# Fitting a minibinder to a GntR-family regulator

How do you cover exposed leucines and tyrosines when acidic and basic side chains lie right beside them? A binder must bury the greasy surface while accommodating the charges. That is the problem posed by this site on a GntR-family transcriptional regulator from Corynebacterium.

Target sequence: MEQLAASITASINIGILVPGVQLSEVALAQQYGVSRNTLREAFRLLARDGLVEHVPHRGVFVRTMTAHDLKDIYAYRRFVELGAITYAYSDAHRTLDCLRRMRVACDHGEAGMLAENWIDVGNANVDFHQAIVDFVGSAFLTRNARIALAQSRLAFLVHPNGNDVHSPFVKKNRYIVNLLATGEVAAAHDELSTYLDRAESINLKLVADGNEDSE

Starting minibinder, 73 residues: GVTEEEVETFAHIFQTFLKRKGLSSKPEDLEKNLDLFYEKQIEAVKSSQYAKSDEDLKFFKELYEGLLEKIKQ

Predicted starting complex, target first:
């Protein structure tokens, strides 16, 4: 059940199931070799996490993010990530592990940028920000941040190839982890604050441009 | 104890410190520069609002000793 929901999430994240499309019960049940009832349960998990929505009498759709949704998500991210980054060095073992994960994410994002693989760049960015939240060592924060970051990614997936969107953040991610690695936690916090403001501004413009085109 | 993976992570963070501070990575300079880096790591632990345990300081000391051993090889 949760493995099926994770597989559908992966298809969303790589752009096979694009935001706004209807999820075919018949086609997906055949593709995954599951009953319709099993698939409906996976859809309920995805809806709980805000990745799909049930539209009465029309079916299940990959969620399309509005400007309101994005503001709400970035309010969450700003509060949680800026708080979480101050937990760097609060637990030595967890800090070393999170720094390792952030560095690996930066390596993957830089490689993806060179290869113009924007799927890999986007996945690396999610891994980077997840590691920031994980400085706290809270399973509740870890789980809920994963959901919020997945929703942030939906807004990006509705727009043209995102090389302009990703490139400044790939470089900034490396700068932030380097500050943390040298113990400059307050500076890393301030850089992350500016980062999140810029990320919200870019995503809001992308949503607004998409709405103008469809009207 | 600390694991080999943890010492390797610490070594990569040390390399970042050398680059950011413009410090030499020549073999004859590594011990003194590792001492500077270790002092910064301990400072960060002590400055944290939340980390105030001897176990955290011991963990970084073990990482330092593990990396120092590799440098001397």
């Amino acid at each position: 059940m949760e493995q099926l929901a994770a597989s559908i999430t992966a298809s969303i994240n790589i752009g096979i199931l694009v935001p706004g499309v209807q999820l075919s019960e018949v086609a997906l049940a055949q593709q995954y070799g599951v009953s319709r009832n099993t698939l409906r349960e996976a859809f309920r998990l995805l809806a709980r996490d805000g990745l799909v929505e049930h539209v009465p009498h029309r079916g299940v759709f990959v969620r399309t993010m509005t400007a309101h949704d994005l503001k709400d998500i970035y309010a969450y991210r700003r509060f949680v990530e800026l708080g979480a980054i101050t937990y760097a060095y609060s637990d030595a073992h967890r800090t070393l592990d999170c720094l390792r994960r952030m560095r690996v994410a930066c390596d993957h994002g830089e490689a993806g940028m060179l290869a113009e693989n924007w799927i890999d760049v986007g996945n690396a960015n999610v891994d980077f920000h997840q590691a920031i939240v994980d400085f706290v060592g809270s399973a509740f924060l870890t789980r809920n941040a994963r959901i919020a970051l997945a929703q942030s990614r939906l807004a990006f997936l509705v727009h043209p190839n995102g090389n302009d969107v990703h490139s400044p953040f790939v470089k900034k991610n490396r700068y932030i982890v380097n500050l943390l690695a040298t113990g400059e936690v307050a500076a890393a916090h301030d850089e992350l604050s500016t980062y999140l403001d810029r990320a919200e501004s870019i995503n809001l413009k992308l949503v607004a441009d998409g709405n103008e085109d469809s009207e | 104890g600390v694991t080999e993976e943890e010492v390797e992570t610490f070594a990569h963070i040390f390399q970042t410190f050398l680059k950011r501070k413009g410090l030499s990575s020549k073999p004859e300079d590594l011990e003194k520069n590792l001492d500077l880096f270790y002092e910064k790591q301990i400072e960060a632990v002590k400055s944290s609002q939340y980390a105030k345990s001897d176990e955290d300081l011991k963990f970084f000391k073990e990482l330092y000793e593990g990396l120092l051993e590799k440098i001397k090889q």

The binder's first helix lies against target L96, L99, R100, N178, A181 and T182. Its second and third helices, and the loop joining them, meet the target stretch from Y87 to L96.

All structures and outcomes here are computed, and none has been confirmed by experiment. Each variant is made from, and compared with, the best design so far, called the template.

## E6→L + R20→N + A44→P

Is this variant worth making for tighter binding? No, it is predicted to bind far worse. In the template, binder E6 touches target L96, R20 pairs with target E184, and A44 rests on target Y89. The variant has no reliable pose. Losing the salt bridge or putting proline in a helix could each hurt, but their effects cannot be separated.

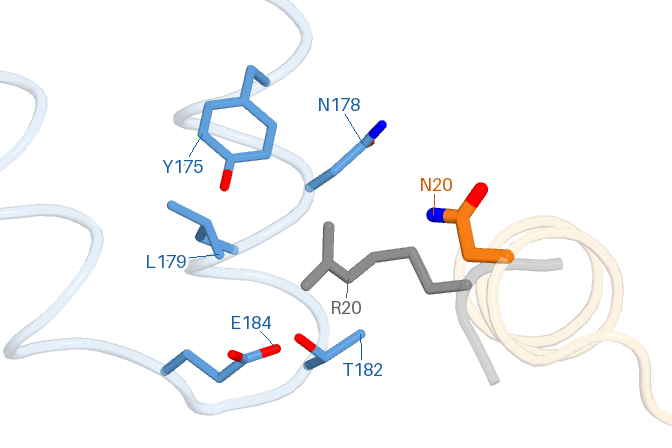
R20→N overlaid on the template pose, old side chain gray and new orange, with target Y175, N178, L179, T182 and E184 in blue. Dashes in these pictures mark polar contacts in a single prediction; only those that persist from model to model count as bonds in the text.

## Y50→V

Is Y50→V a gain, a loss or neutral? A large predicted loss. From the binder's loop, Y50 reaches target Y87 and S90. With valine, no convincing complex emerges, perhaps because its short, branched side chain cannot span that gap.

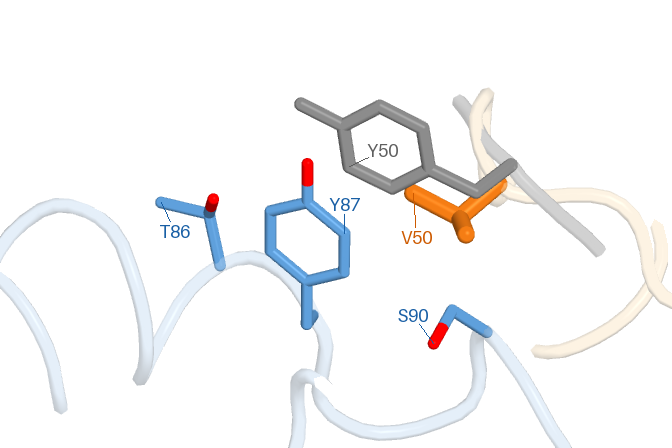
Y50→V overlaid on the template pose, with target T86, Y87 and S90.

## T16→D + V45→H + F60→V

What should we expect from these mutations? Much weaker predicted binding. Binder T16 originally meets target N178, V45 grazes target Y89, and F60 covers target Y89 and A92. The variant's placement is uncertain, and no single mutation can be blamed.

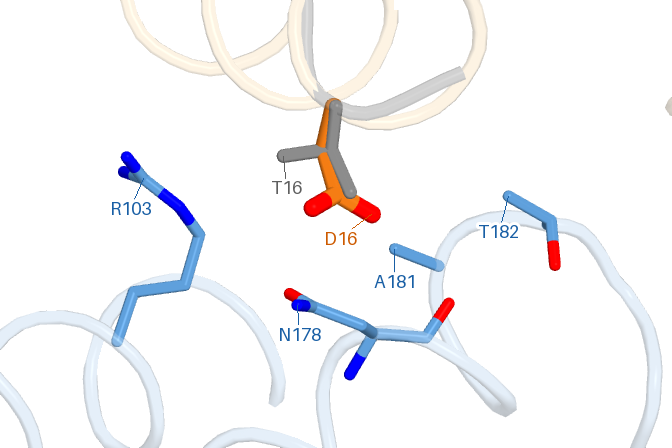
T16→D overlaid on the template pose, with target R103, N178, A181 and T182.

## F17→E

Does F17→E cost affinity? Yes, predicted affinity falls sharply, and the pose becomes unreliable. In the binder's first helix, F17 lies against target T182. Glutamate probably suffers from putting a charge where a nonpolar ring was packed.

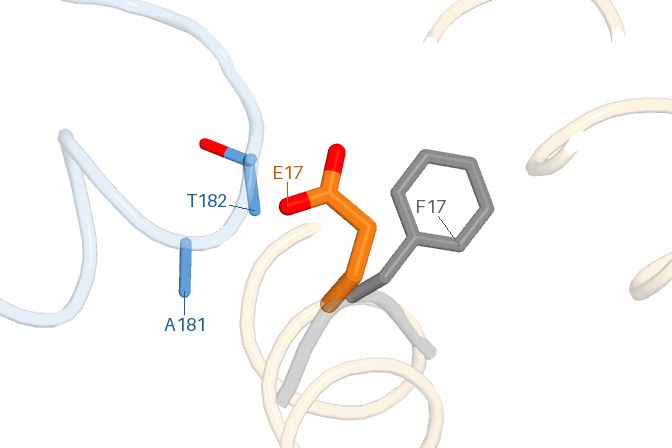
F17→E overlaid on the template pose, with target A181 and T182.

## F60→V

Is F60→V alone worth synthesizing? No, it is expected to bind far worse. The ring on the binder's third helix contacts target Y89 and A92, and valine leaves no dependable pose. This particular template seems to rely on that bulk.

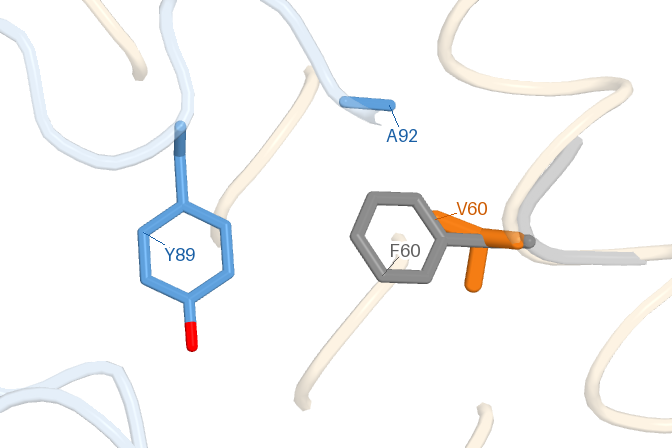
F60→V overlaid on the template pose, with target Y89 and A92.

## D56→S

Does D56→S help, hurt or change nothing? It gives a large predicted gain. Binder D56, in the third helix, hydrogen-bonds to the backbone of target A92 but sits near the negative target D91. Serine keeps the bond and the packing without the charge, which likely relieves repulsion. Elsewhere, binder K21 gains a salt bridge to target E184, and binder Q41 settles against target Y89. This becomes the template.

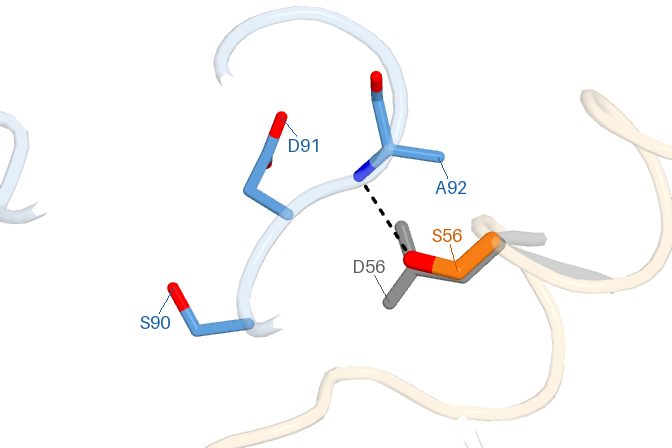
D56→S with target S90, D91 and A92.

## A44→F

How should A44→F compare with the template? Predicted binding is about the same. From the second helix, the ring keeps alanine's contact with target Y89 and adds T182 and G183. However, binder Q41 loses its hold on Y89, and binder K21 its salt bridge. The changes may cancel, and the template stays.

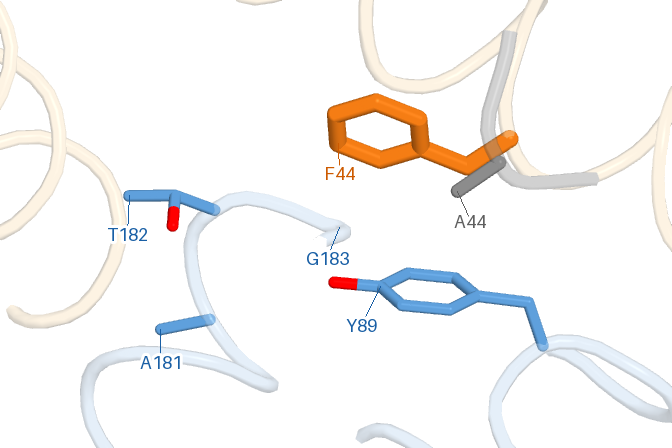
A44→F with target Y89, A181, T182 and G183.

## I13→M + A44→G + Y50→W

Do we lose affinity with this combination? Yes, modelled affinity falls. Binder M13 still meets target L99 and A181, and W50 adds a hydrogen bond to target T86, but G44 hardly reaches target Y89. Binder S56 also loses its bond to target A92. Glycine may loosen the second helix, though its effect is not isolated.

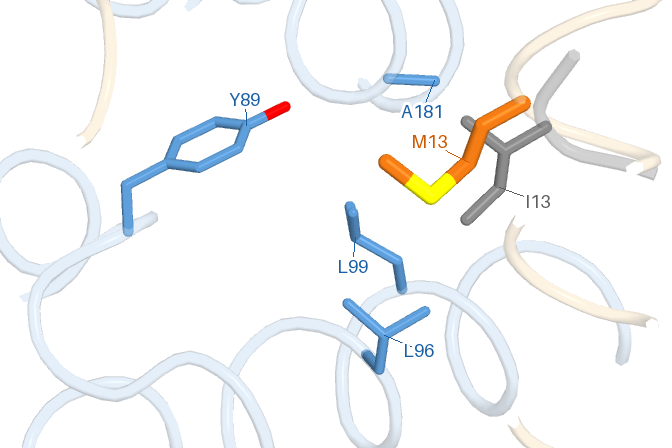
I13→M with target Y89, L96, L99 and A181.

## F59→Y

Is F59→Y worth making for a tighter grip? Probably not, since predicted binding is about unchanged. Either ring on the third helix lies against target A92, H93 and L96, so the hydroxyl seems to add little. The template keeps phenylalanine.

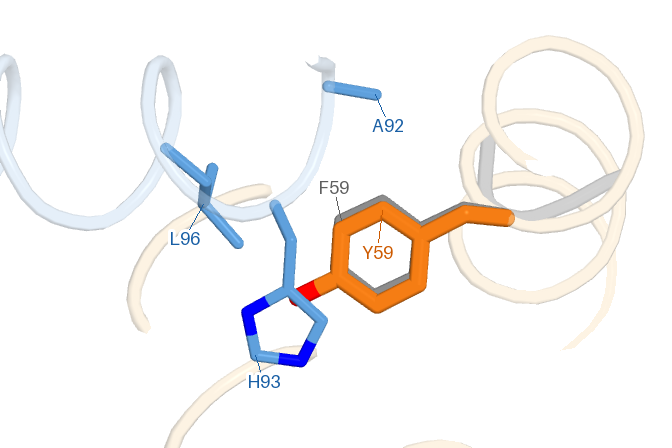
F59→Y with target A92, H93 and L96.

## V45→F

Gain, loss or neutral for V45→F? A large computed loss. Valine in the template's second helix touches target Y89, whereas phenylalanine meets target H93, and binder S56 loses its bond to target A92. The ring may be too bulky to preserve the local fit.

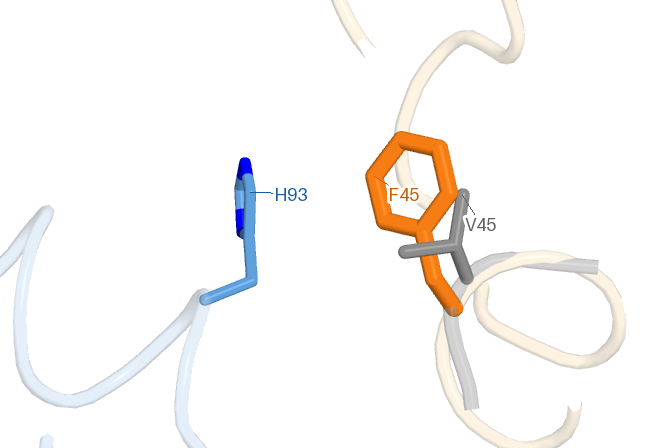
V45→F with target H93, the old binder overlaid on the new pose.

## K40→E

What is the outlook for K40→E? Binding is predicted to be badly impaired, with no trustworthy pose. Binder K40, in the second helix, has no steady partner on the target, so direct contacts do not explain why reversing its charge matters.

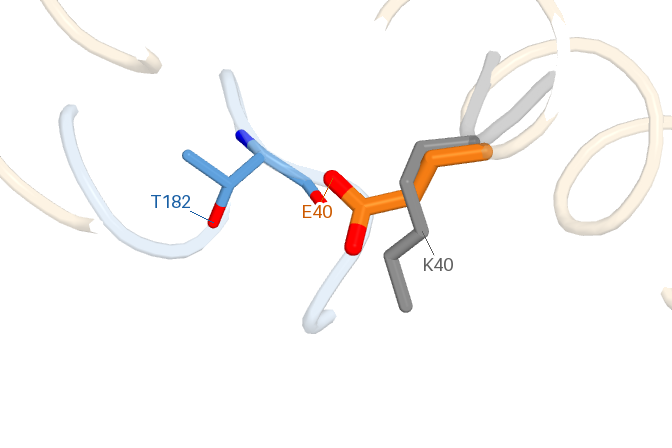
K40→E overlaid on the template pose, with target T182.

## F59→D

Would F59→D weaken binding? Yes, predicted affinity drops steeply. The ring's contacts with target A92, H93 and L96 vanish, and the binder adopts another pose, with aspartate paired to target R100. A salt bridge apparently cannot replace that packing.

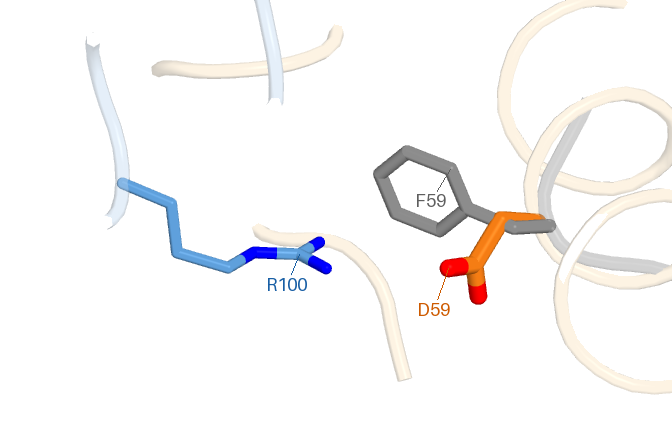
F59→D with target R100, the old binder overlaid on the new pose.

## I13→L

Does I13→L merit synthesis? Likely yes, as it is predicted to bind better. Both isomers reach from the first helix to target L99 and A181, so the contacts alone give no explanation. Leucine may fit more comfortably, and it generally favors helices. The mutation joins D56→S in the template.

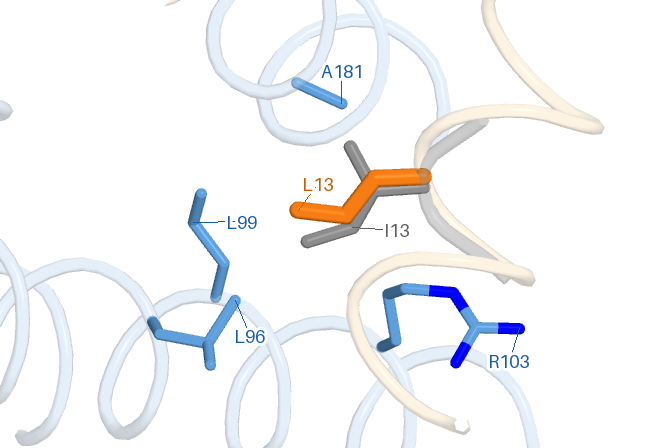
I13→L with target L96, L99, R103 and A181.

## A44→R + Y50→R + F60→R

Are these arginines a gain, a loss or neutral? A large predicted loss. Binder R44 adds a hydrogen bond to the backbone of target G183, and R50 still meets target Y87. But R60 only skims target Y89 and A92, binder Q41 lets go of Y89, and binder K21 loses its salt bridge. So much charge may be costly on a largely uncharged patch.

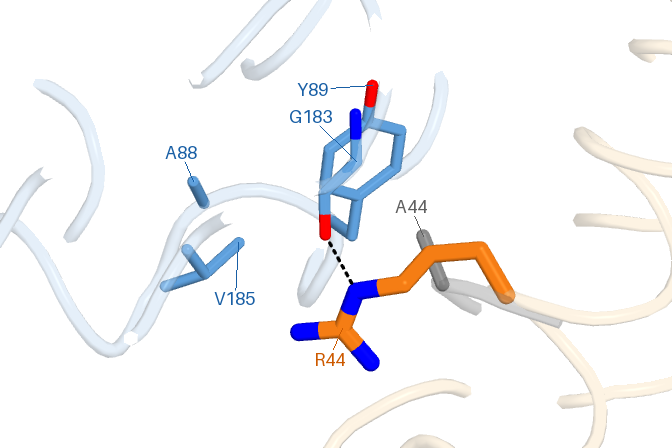
A44→R with target A88, Y89, G183 and V185.

## E6→Q + H12→L + F60→V

How is this trio expected to fare? Predicted binding improves, making it the new template. In the first helix, Q6 keeps glutamate's contact with target L96 without the charge. Binder L12 touches target R103 less than histidine did, while binder T16 gains a hydrogen bond to that arginine. V60 only brushes target A92.

F60→V alone was very damaging in the starting design. Its companions here, or the mutations already adopted, may compensate for the missing ring.

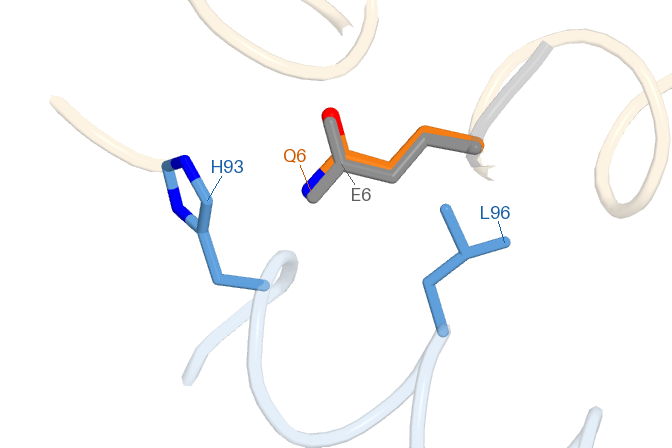
E6→Q with target H93 and L96.

## T16→D + Q41→M + Y50→H

Do these mutations sacrifice affinity? No, predicted affinity is roughly kept. Binder D16 replaces threonine's hydrogen bond to target R103 with a salt bridge. M41 still lies on target Y89 but gives up glutamine's hydrogen bonds, and H50 retains target Y87 while losing T86. These trades may balance, and the template is unchanged.

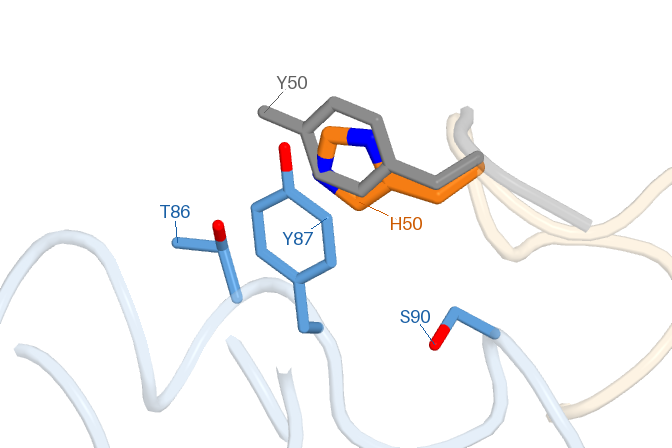
Y50→H with target T86, Y87 and S90.

## The resulting design

The best design carries E6→Q + H12→L + I13→L + D56→S + F60→V. It has a confidently modelled interface and is predicted to bind far better than the start.

Final sequence: GVTEEQVETFALLFQTFLKRKGLSSKPEDLEKNLDLFYEKQIEAVKSSQYAKSDESLKFVKELYEGLLEKIKQ

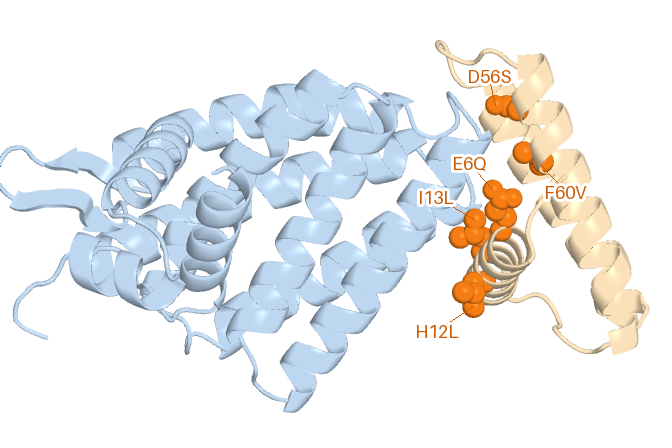
The final complex, target pale blue and binder pale orange, with side chains that differ from the start as orange spheres.

## What this target wants

The predictions favor nonpolar packing at the center: binder L13 against target L99 and A181, F17 against target T182, and phenylalanine or tyrosine at binder position 59 over target A92, H93 and L96. A ring at binder position 50 appears to suit target Y87.

Around these, they favor a small, neutral hydrogen-bonding residue at binder position 56, near target D91. The best model also pairs binder E5 with target R100 and binder R20 with target E184. Its hydrogen bonds from binder T16 and Q41 look open to trade.

The predictions argue against acids at binder positions 17, 40, 56 and 59, a bulky ring at 45, valine at 50, and arginines together at 44, 50 and 60. Extra contacts from position 44 need not help, and whether position 60 needs a ring depends on the rest of the binder.